# Designing a nanobody against a tail assembly chaperone

The starting design is a 123-residue nanobody that rests against its target, a tail assembly chaperone, using all three CDR loops and part of its framework. All structures and binding effects here are predictions from modelled interfaces, not measurements.

Starting design: EVQLVESGGGVVQPGGSLRLSCAASGFISSRYTLYWYRQAAGIERELIAAIDFRDKADYVDSVKGRFTISRDNSENTMYLQMNSLRAEDTGLYYCARLGGRVPGVLSEDSFIWGQGTLVTVSS

Target: MQHFIFNIDMTDGTEHRNVAATIADQVAFSTTRARHKWPTMQDDPLLFQNFLAFSALRRTGAFAGGWDDFAAQALAVELVEAADVDPTVPTTTAV

The two are predicted to dock like this:
Amino acid sequence: MQHFIFNIDMTDGTEHRNVAATIADQVAFSTTRARHKWPTMQDDPLLFQNFLAFSALRRTGAFAGGWDDFAAQALAVELVEAADVDPTVPTTTAV
Amino acid sequence: EVQLVESGGGVVQPGGSLRLSCAASGFISSRYTLYWYRQAAGIERELIAAIDFRDKADYVDSVKGRFTISRDNSENTMYLQMNSLRAEDTGLYYCARLGGRVPGVLSEDSFIWGQGTLVTVSS
Repeated sequence: MQHFIFNIDMTDGTEHRNVAATIADQVAFSTTRARHKWPTMQDDPLLFQNFLAFSALRRTGAFAGGWDDFAAQALAVELVEAADVDPTVPTTTAV
Repeated sequence: EVQLVESGGGVVQPGGSLRLSCAASGFISSRYTLYWYRQAAGIERELIAAIDFRDKADYVDSVKGRFTISRDNSENTMYLQMNSLRAEDTGLYYCARLGGRVPGVLSEDSFIWGQGTLVTVSS
């Protein structure tokens, strides 16, 4: 089951497609926001989404820089899908 | 109807333990990622732990080693075992599931929430 799927365009023209963020990436955001006193998901949802994409790229090895590097180099971060799917229920009933 | 109902909150002294329950209905919870969030007074809800469909759990640093997520699939229920409780753990505890919507921007409205269970850690 996929949870958060991102498409990411970088300023250098690099494209990342169907990047899957996991619970590890969400936990990383919560830990990082607490340490740095960042806004919550409710207060700044775009920060949350962009960090999830960054964390997933870092975790999979597709991006090697830190958060400040990603924030400077990301052109667009698009959330494509944010859903859980019950494998016993057809996709038309998963909402 | 997809629903989540938390229970098990109460008043406990520092160093004590509580186990919270999140009873799921309307879906097979073992096939979904489930989350625990908490909300202290005057603060937005924050993620503290999650368990994925493969029963892999992860925790924020502030609770790691003290809190444990588990599931009982026969009861369609997730648990949060909270040990070595501290005053800063006081708050309203929610379980959540992503609601299946594909929004342009994630928000609290993207999740299905329980009603919460209150945990108070005080002497």

Numbering runs sequentially along each chain and follows no antibody scheme. The binder's Leu47, Ala50 and Asp58 cover the target helix bearing Ile23 and Val27. In CDR3, Leu106 sits among target Phe4, Phe48, Gln49 and Leu79. In CDR1, Arg31 forms a salt bridge with target Asp86, and Tyr32 lies against target Val85.

1. What would you expect if Y59F/S107G were applied to the binder? Result: Expect weaker binding. Binder Tyr59 only grazes target Val27, and Ser107 grazes target Met41 and Gln42, yet the variant cannot be placed reliably on the target. Glycine may loosen CDR3, but these light contacts do not explain the loss. The starting design remains the running best.

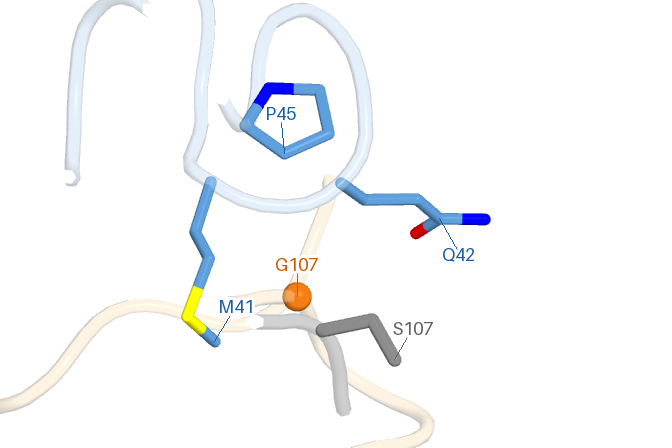
S107G is shown with target Met41, Gln42 and Pro45, with the old side chain gray, the new one orange and target residues blue. Only one of the repeated predictions is pictured each time, with dashes for its possible hydrogen bonds; some don't hold up in repeat predictions, and the text doesn't count them.

2. Does D58A/P103V hurt binding? Result: No, it is predicted to help greatly. Binder Ala58 keeps the aspartate's packing against target Ile23 and Val27 while removing a charge from that nonpolar patch. Val103 brushes target Leu79, Val80 and Glu81, where proline had no steady contact. Binder Val102 and Gly104 gain backbone-to-backbone hydrogen bonds with target Ala82 and Leu79, and Asp61 gains a backbone hydrogen bond with target Thr31. Removing proline may let CDR3 pair with the target strand, though neither substitution is tested alone. Both carry forward.

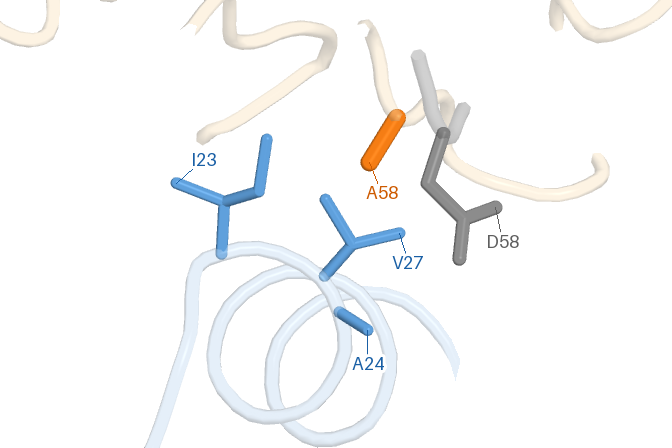
D58A is shown with target Ile23, Ala24 and Val27.

3. How does Y32F/D52T fare compared with the running best? Result: It is predicted to fare far worse. Binder Tyr32 lightly touches target Asp84, and Asp52 rests against target Ile23. Without the tyrosine hydroxyl and the aspartate's charge, no dependable binding arrangement emerges. Either change could be responsible, and neither is kept.

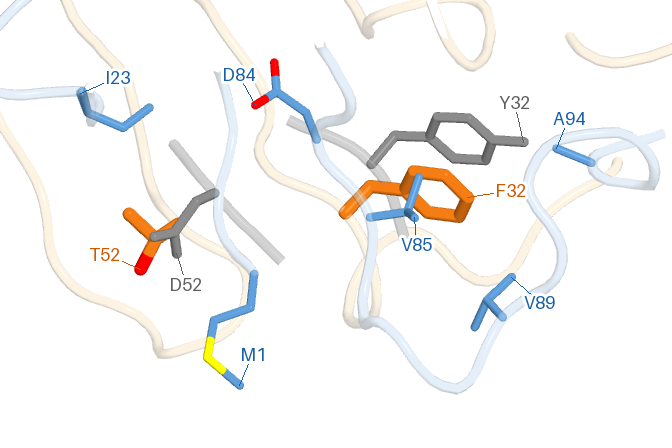
Y32F/D52T is shown with target Met1, Ile23, Asp84, Val85, Val89 and Ala94.

4. Can R31D/F111L be regarded as beneficial? Result: No, it is computed to be strongly detrimental. In the running best, Arg31 lies against target Val89 and Phe111 against target Met41, whereas the variant's placement is uncertain. The new aspartate may be repelled by target Asp84 and Asp86, and leucine may cover the methionine less well than a ring. Both are dropped.

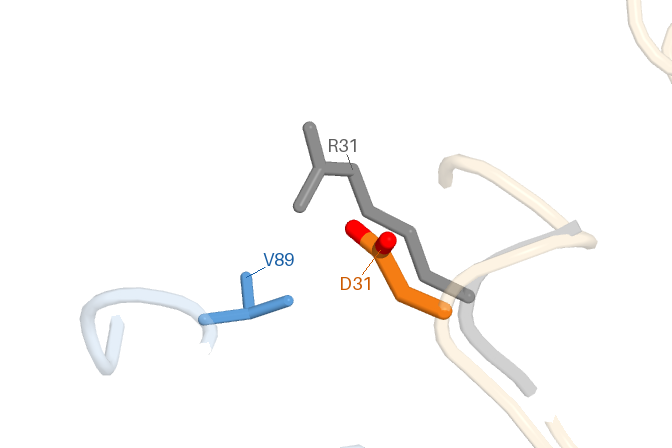
R31D is shown with target Val89.

5. Is R54K/L98G a gain-of-affinity change? Result: No, predicted affinity falls sharply. Binder Arg54 has no lasting target contact, but Leu98 lies along target Ala82, Ala83 and Asp84. The variant finds no convincing fit and is discarded. Glycine removes the leucine's packing surface and adds flexibility, making it the likelier cause, although the pair is not separated.

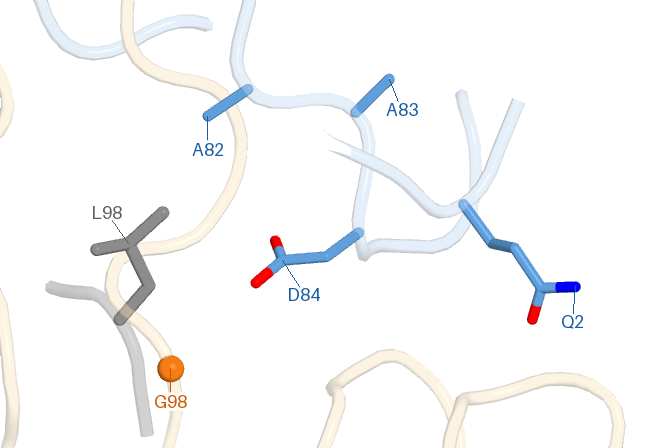
L98G is shown with target Gln2, Ala82, Ala83 and Asp84.

6. What's the verdict on R31Y/G99L? Result: Very favourable, with much stronger predicted binding. Where binder Arg31 met target Val89, Tyr31 spreads along target Asp84, Val85, Asp86 and Pro87 and makes a backbone-to-backbone hydrogen bond with target Met1. Binder Phe53 loses contact with target Asp86. The broad ring plausibly suits this extended stretch. Binder position 99 has no steady contact before or after, but leucine could help by shaping CDR3. Both carry forward.

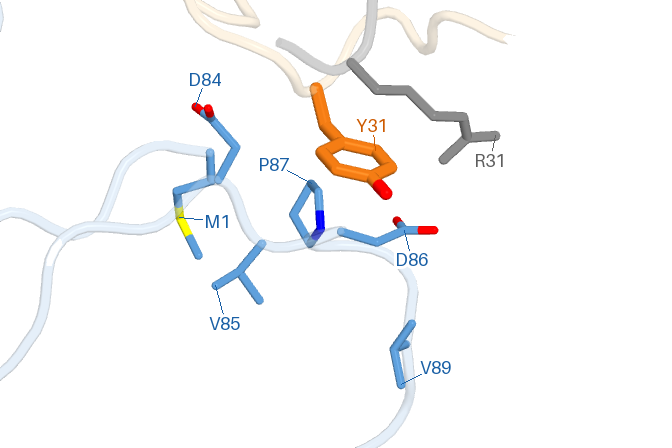
R31Y is shown with target Met1, Asp84, Val85, Asp86, Pro87 and Val89.

7. What would you expect from F53V? Result: Expect stronger binding. Binder Val53 keeps the phenylalanine's contact with target Met1 but not Pro87. Binder Tyr31 gives up its Met1 hydrogen bond and its packing against target Asp84 and Val85, while Tyr32 now meets target Asp86 and hydrogen-bonds to it. The smaller side chain seems to let CDR1 settle differently. F53V joins the running best.

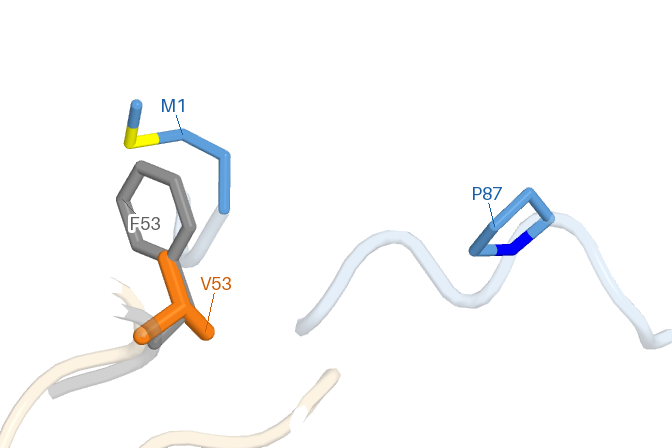
F53V is shown with target Met1 and Pro87.

8. Does A57E/L106D hurt binding? Result: Yes, modelled binding suffers badly. Binder Ala57 only skims target Ile23, whereas Leu106 nestles among target Phe4, Phe48 and Leu79, with a backbone hydrogen bond to Gln49. The variant has no reliable placement. Burying a carboxylate in that hydrophobic pocket is probably costly, though Glu57 may contribute. Neither is kept.

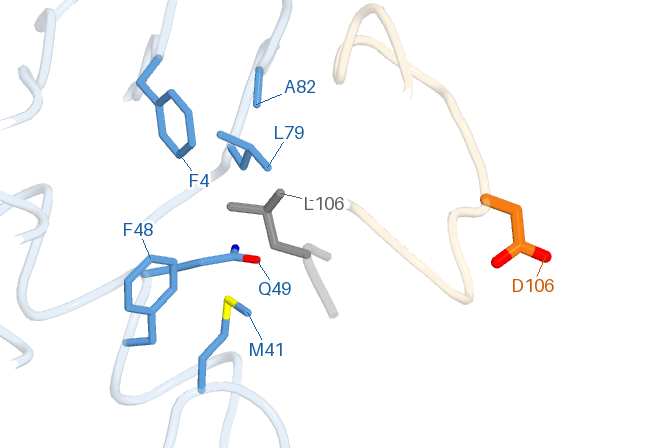
L106D is laid onto the earlier design's pose, with target Phe4, Met41, Phe48, Gln49, Leu79 and Ala82.

9. How does V53L fare against the running best? Result: It fares far worse in the prediction. Binder Leu53 retains target Met1 and also reaches Val85, but Tyr31 and Tyr32 lose their hold on target Asp86, including the Tyr32 hydrogen bond. That bond is also missing with Phe53, suggesting that side chains larger than valine disturb CDR1. Val53 stays.

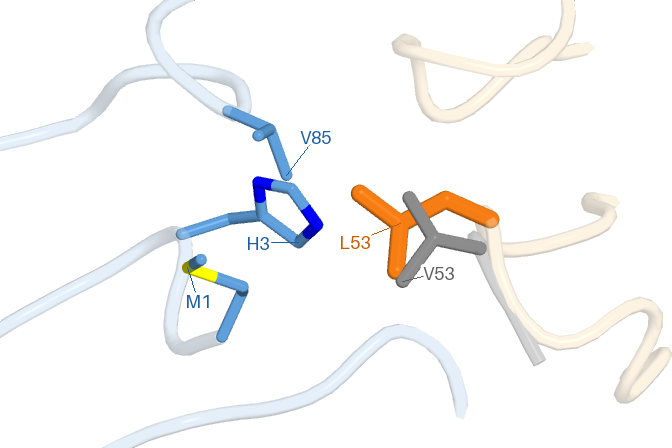
V53L is shown with target Met1, His3 and Val85.

10. Can Y32S/D52F be regarded as beneficial? Result: No, it is predicted to be highly detrimental. Binder Tyr32 lies against target Asp84 and Asp86, hydrogen-bonding to the latter, and Asp52 meets target Ile23. No trustworthy complex emerges for the variant. Serine is probably too short to replace tyrosine, and phenylalanine may crowd the helix. Both are discarded.

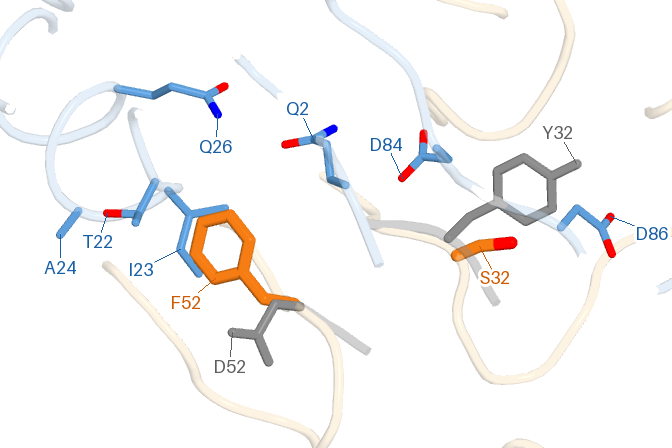
Y32S/D52F is laid onto the earlier design's pose, with target Gln2, Thr22, Ile23, Ala24, Gln26, Asp84 and Asp86.

11. Is V102D a gain-of-affinity substitution? Result: No, it greatly reduces computed affinity. Binder Asp102 loses the valine's backbone pairing with target Ala82, and Gly104 loses its pairing with target Leu79. Hydrogen bonds from binder Tyr32 to target Asp86 and binder Asp61 to target Thr31 also go, although Leu98 gains contact with target Phe4. Aspartate favours strand geometry less than valine does, which may explain the unpairing. Val102 stays.

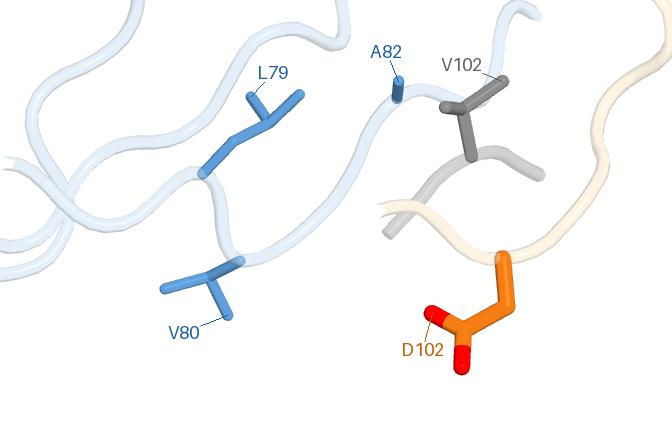
V102D is shown with target Leu79, Val80 and Ala82.

12. What's the verdict on Y32Q? Result: Unfavourable, with much weaker predicted binding. Binder Gln32 merely brushes target Asp84 and lacks the tyrosine's packing and hydrogen bond at Asp86. Binder Val60 leaves target Ser30, and Asp61 and Glu108 lose backbone hydrogen bonds with target Thr31 and Gln42. A flexible polar side chain apparently cannot replace a hydroxyl held on a rigid ring. Tyr32 stays.

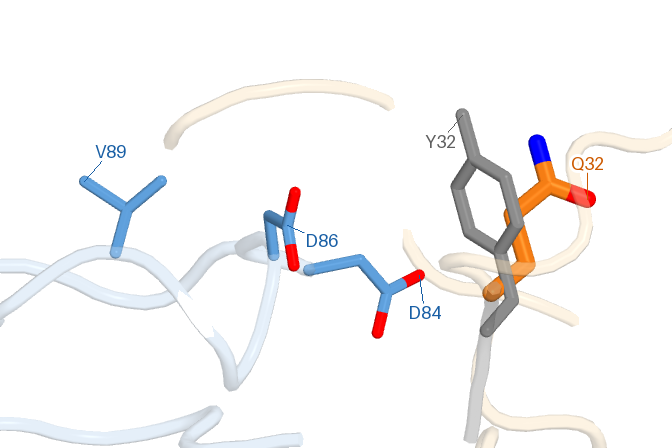
Y32Q is shown with target Asp84, Asp86 and Val89.

13. What would you expect if Y31R/Y59D were applied? Result: Expect weaker binding. Binder Tyr31's packing against target Asp86 and Pro87 gives way to glancing arginine contacts with Asp84 and Asp86, and Tyr32 loses its grip on Asp86. Binder position 59 grazes target Val27 either way. The contacts point toward position 31 without proving it responsible. Neither substitution is kept.

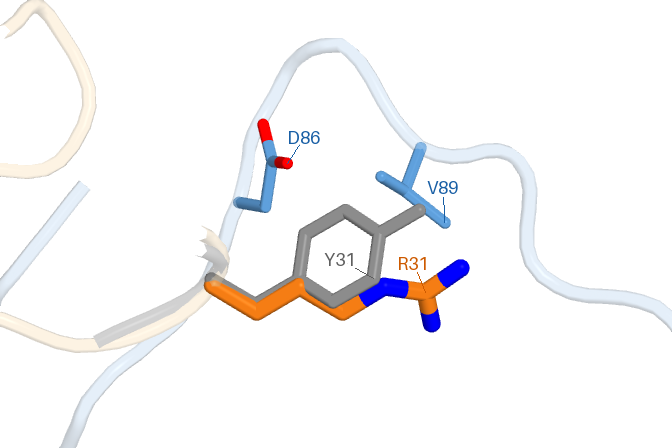
Y31R is shown with target Asp86 and Val89, with the old binder laid onto the new pose.

14. Does Y31R/A58D hurt binding? Result: Yes, predicted binding drops steeply. Binder Arg31 only skims target Met1 and Asp84, while Asp58 keeps target Val27 but loses Ile23. The hydrogen bonds of binder Tyr32 and Asp61 to target Asp86 and Thr31 disappear, as does binder Glu46's salt bridge with target Arg33. Since the previous variant shares Y31R, aspartate seems more costly at position 58 than at 59. The running best stands.

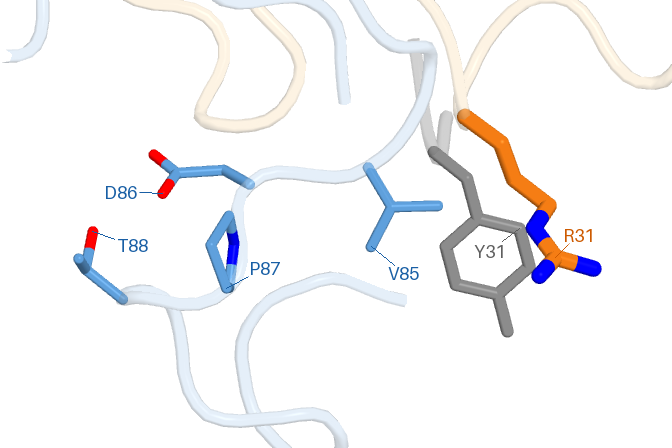
Y31R is shown with target Val85, Asp86, Pro87 and Thr88.

15. How does R54Y/V102H fare against the running best? Result: Far worse, as modelled. Binder Tyr54 rests more fully on target Met1 than arginine did, and Val105 gains contact with target Leu46. His102 keeps the backbone pairing with target Ala82, but binder Gly104 loses its hydrogen bonds to target Gln49 and Leu79. Histidine may distort the neighbouring loop, though its effect is not isolated. Both are dropped.

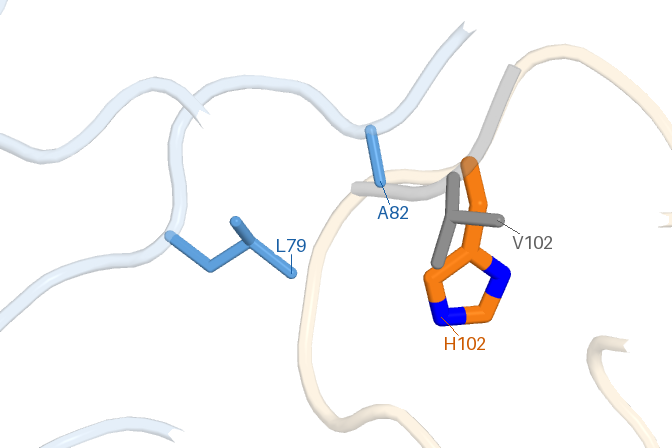
V102H is shown with target Leu79 and Ala82.

16. Can Y32L be regarded as beneficial? Result: No, it is expected to be very detrimental. Binder Leu32 lies against target Asp84 and Val85, and Val105 picks up target Leu46, but leucine cannot make the tyrosine's hydrogen bond to target Asp86. Taken with Y32Q, this suggests that the site needs both packing and a well-placed donor. Tyr32 stays.

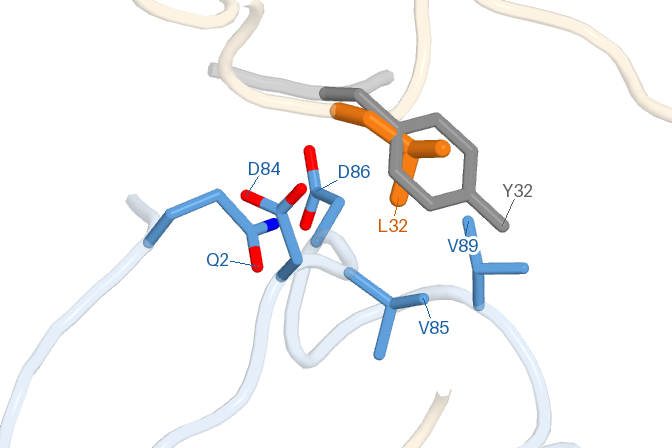
Y32L is shown with target Gln2, Asp84, Val85, Asp86 and Val89.

17. Is I28T a gain-of-affinity substitution? Result: No, predicted affinity is essentially unchanged. Binder Ile28 scarcely reaches target Thr88, and threonine makes no consistent contact, so there seems little to lose at this edge of the interface. Ile28 is retained.

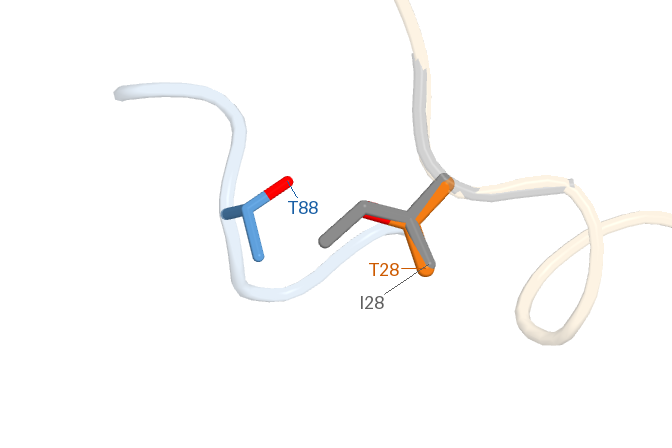
I28T is shown with target Thr88.

18. What's the verdict on Y59W? Result: Neutral, with modelled binding about the same. Either ring at binder position 59 only grazes target Val27, so the extra bulk apparently finds nothing to fill. Binder Asp52 loses its packing against target Ile23 at no evident cost. Tyr59 is retained.

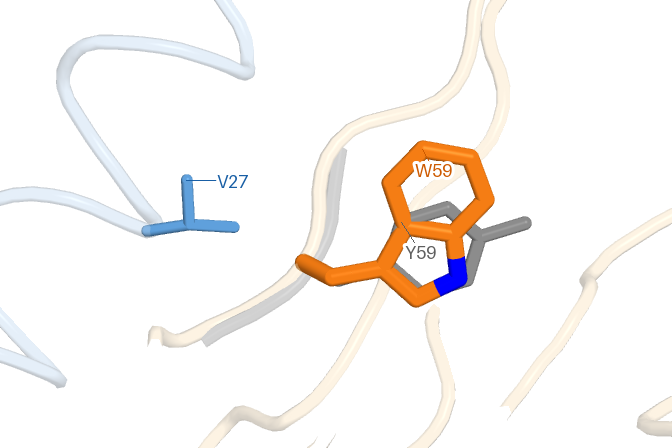
Y59W is shown with target Val27.

The best design overall is variant 7, which carries R31Y/F53V/D58A/G99L/P103V. Its interface is confidently modelled, and it is predicted to bind far better than the starting design.

Final design: EVQLVESGGGVVQPGGSLRLSCAASGFISSYYTLYWYRQAAGIERELIAAIDVRDKAAYVDSVKGRFTISRDNSENTMYLQMNSLRAEDTGLYYCARLLGRVVGVLSEDSFIWGQGTLVTVSS

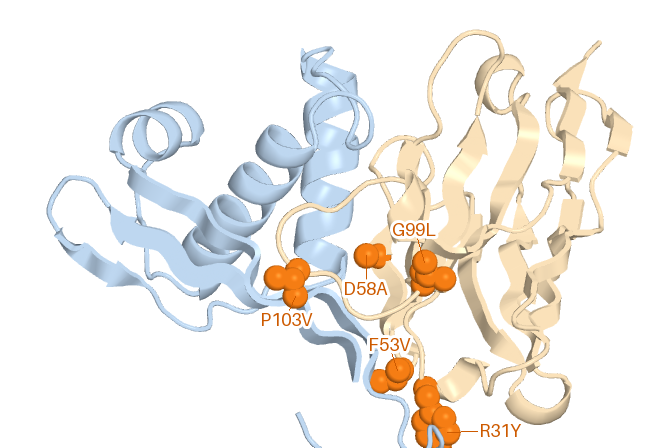
The whole final complex shows the target in pale blue and the binder in pale orange, with side chains that differ from the start as orange spheres.

Against this target, the predictions favour tyrosines at binder positions 31 and 32, the first covering target Asp86 and Pro87 and the second hydrogen-bonding to Asp86. A compact valine at 53 appears to permit that arrangement. On the target helix, they favour a small nonpolar residue at binder position 58 facing Ile23 and Val27, while framework Glu46 and Asp61 form salt bridges with target Arg33 and Arg35.

In CDR3, the favoured design pairs the backbones of Val102 and Gly104 with target Ala82 and Leu79, with valine replacing proline between them. It also keeps Leu98 along that strand and Leu106 in the hydrophobic pocket. The evidence is most direct for binder positions 32, 53 and 102, where substitutions are tested alone.

The predictions argue against replacing Tyr32, enlarging Val53 or putting aspartate at 102. Less directly, they argue against aspartate at binder positions 31, 58 and 106 and glycine at 98. An added contact is unlikely to pay if it costs the hydrogen bond to target Asp86 or the strand pairing.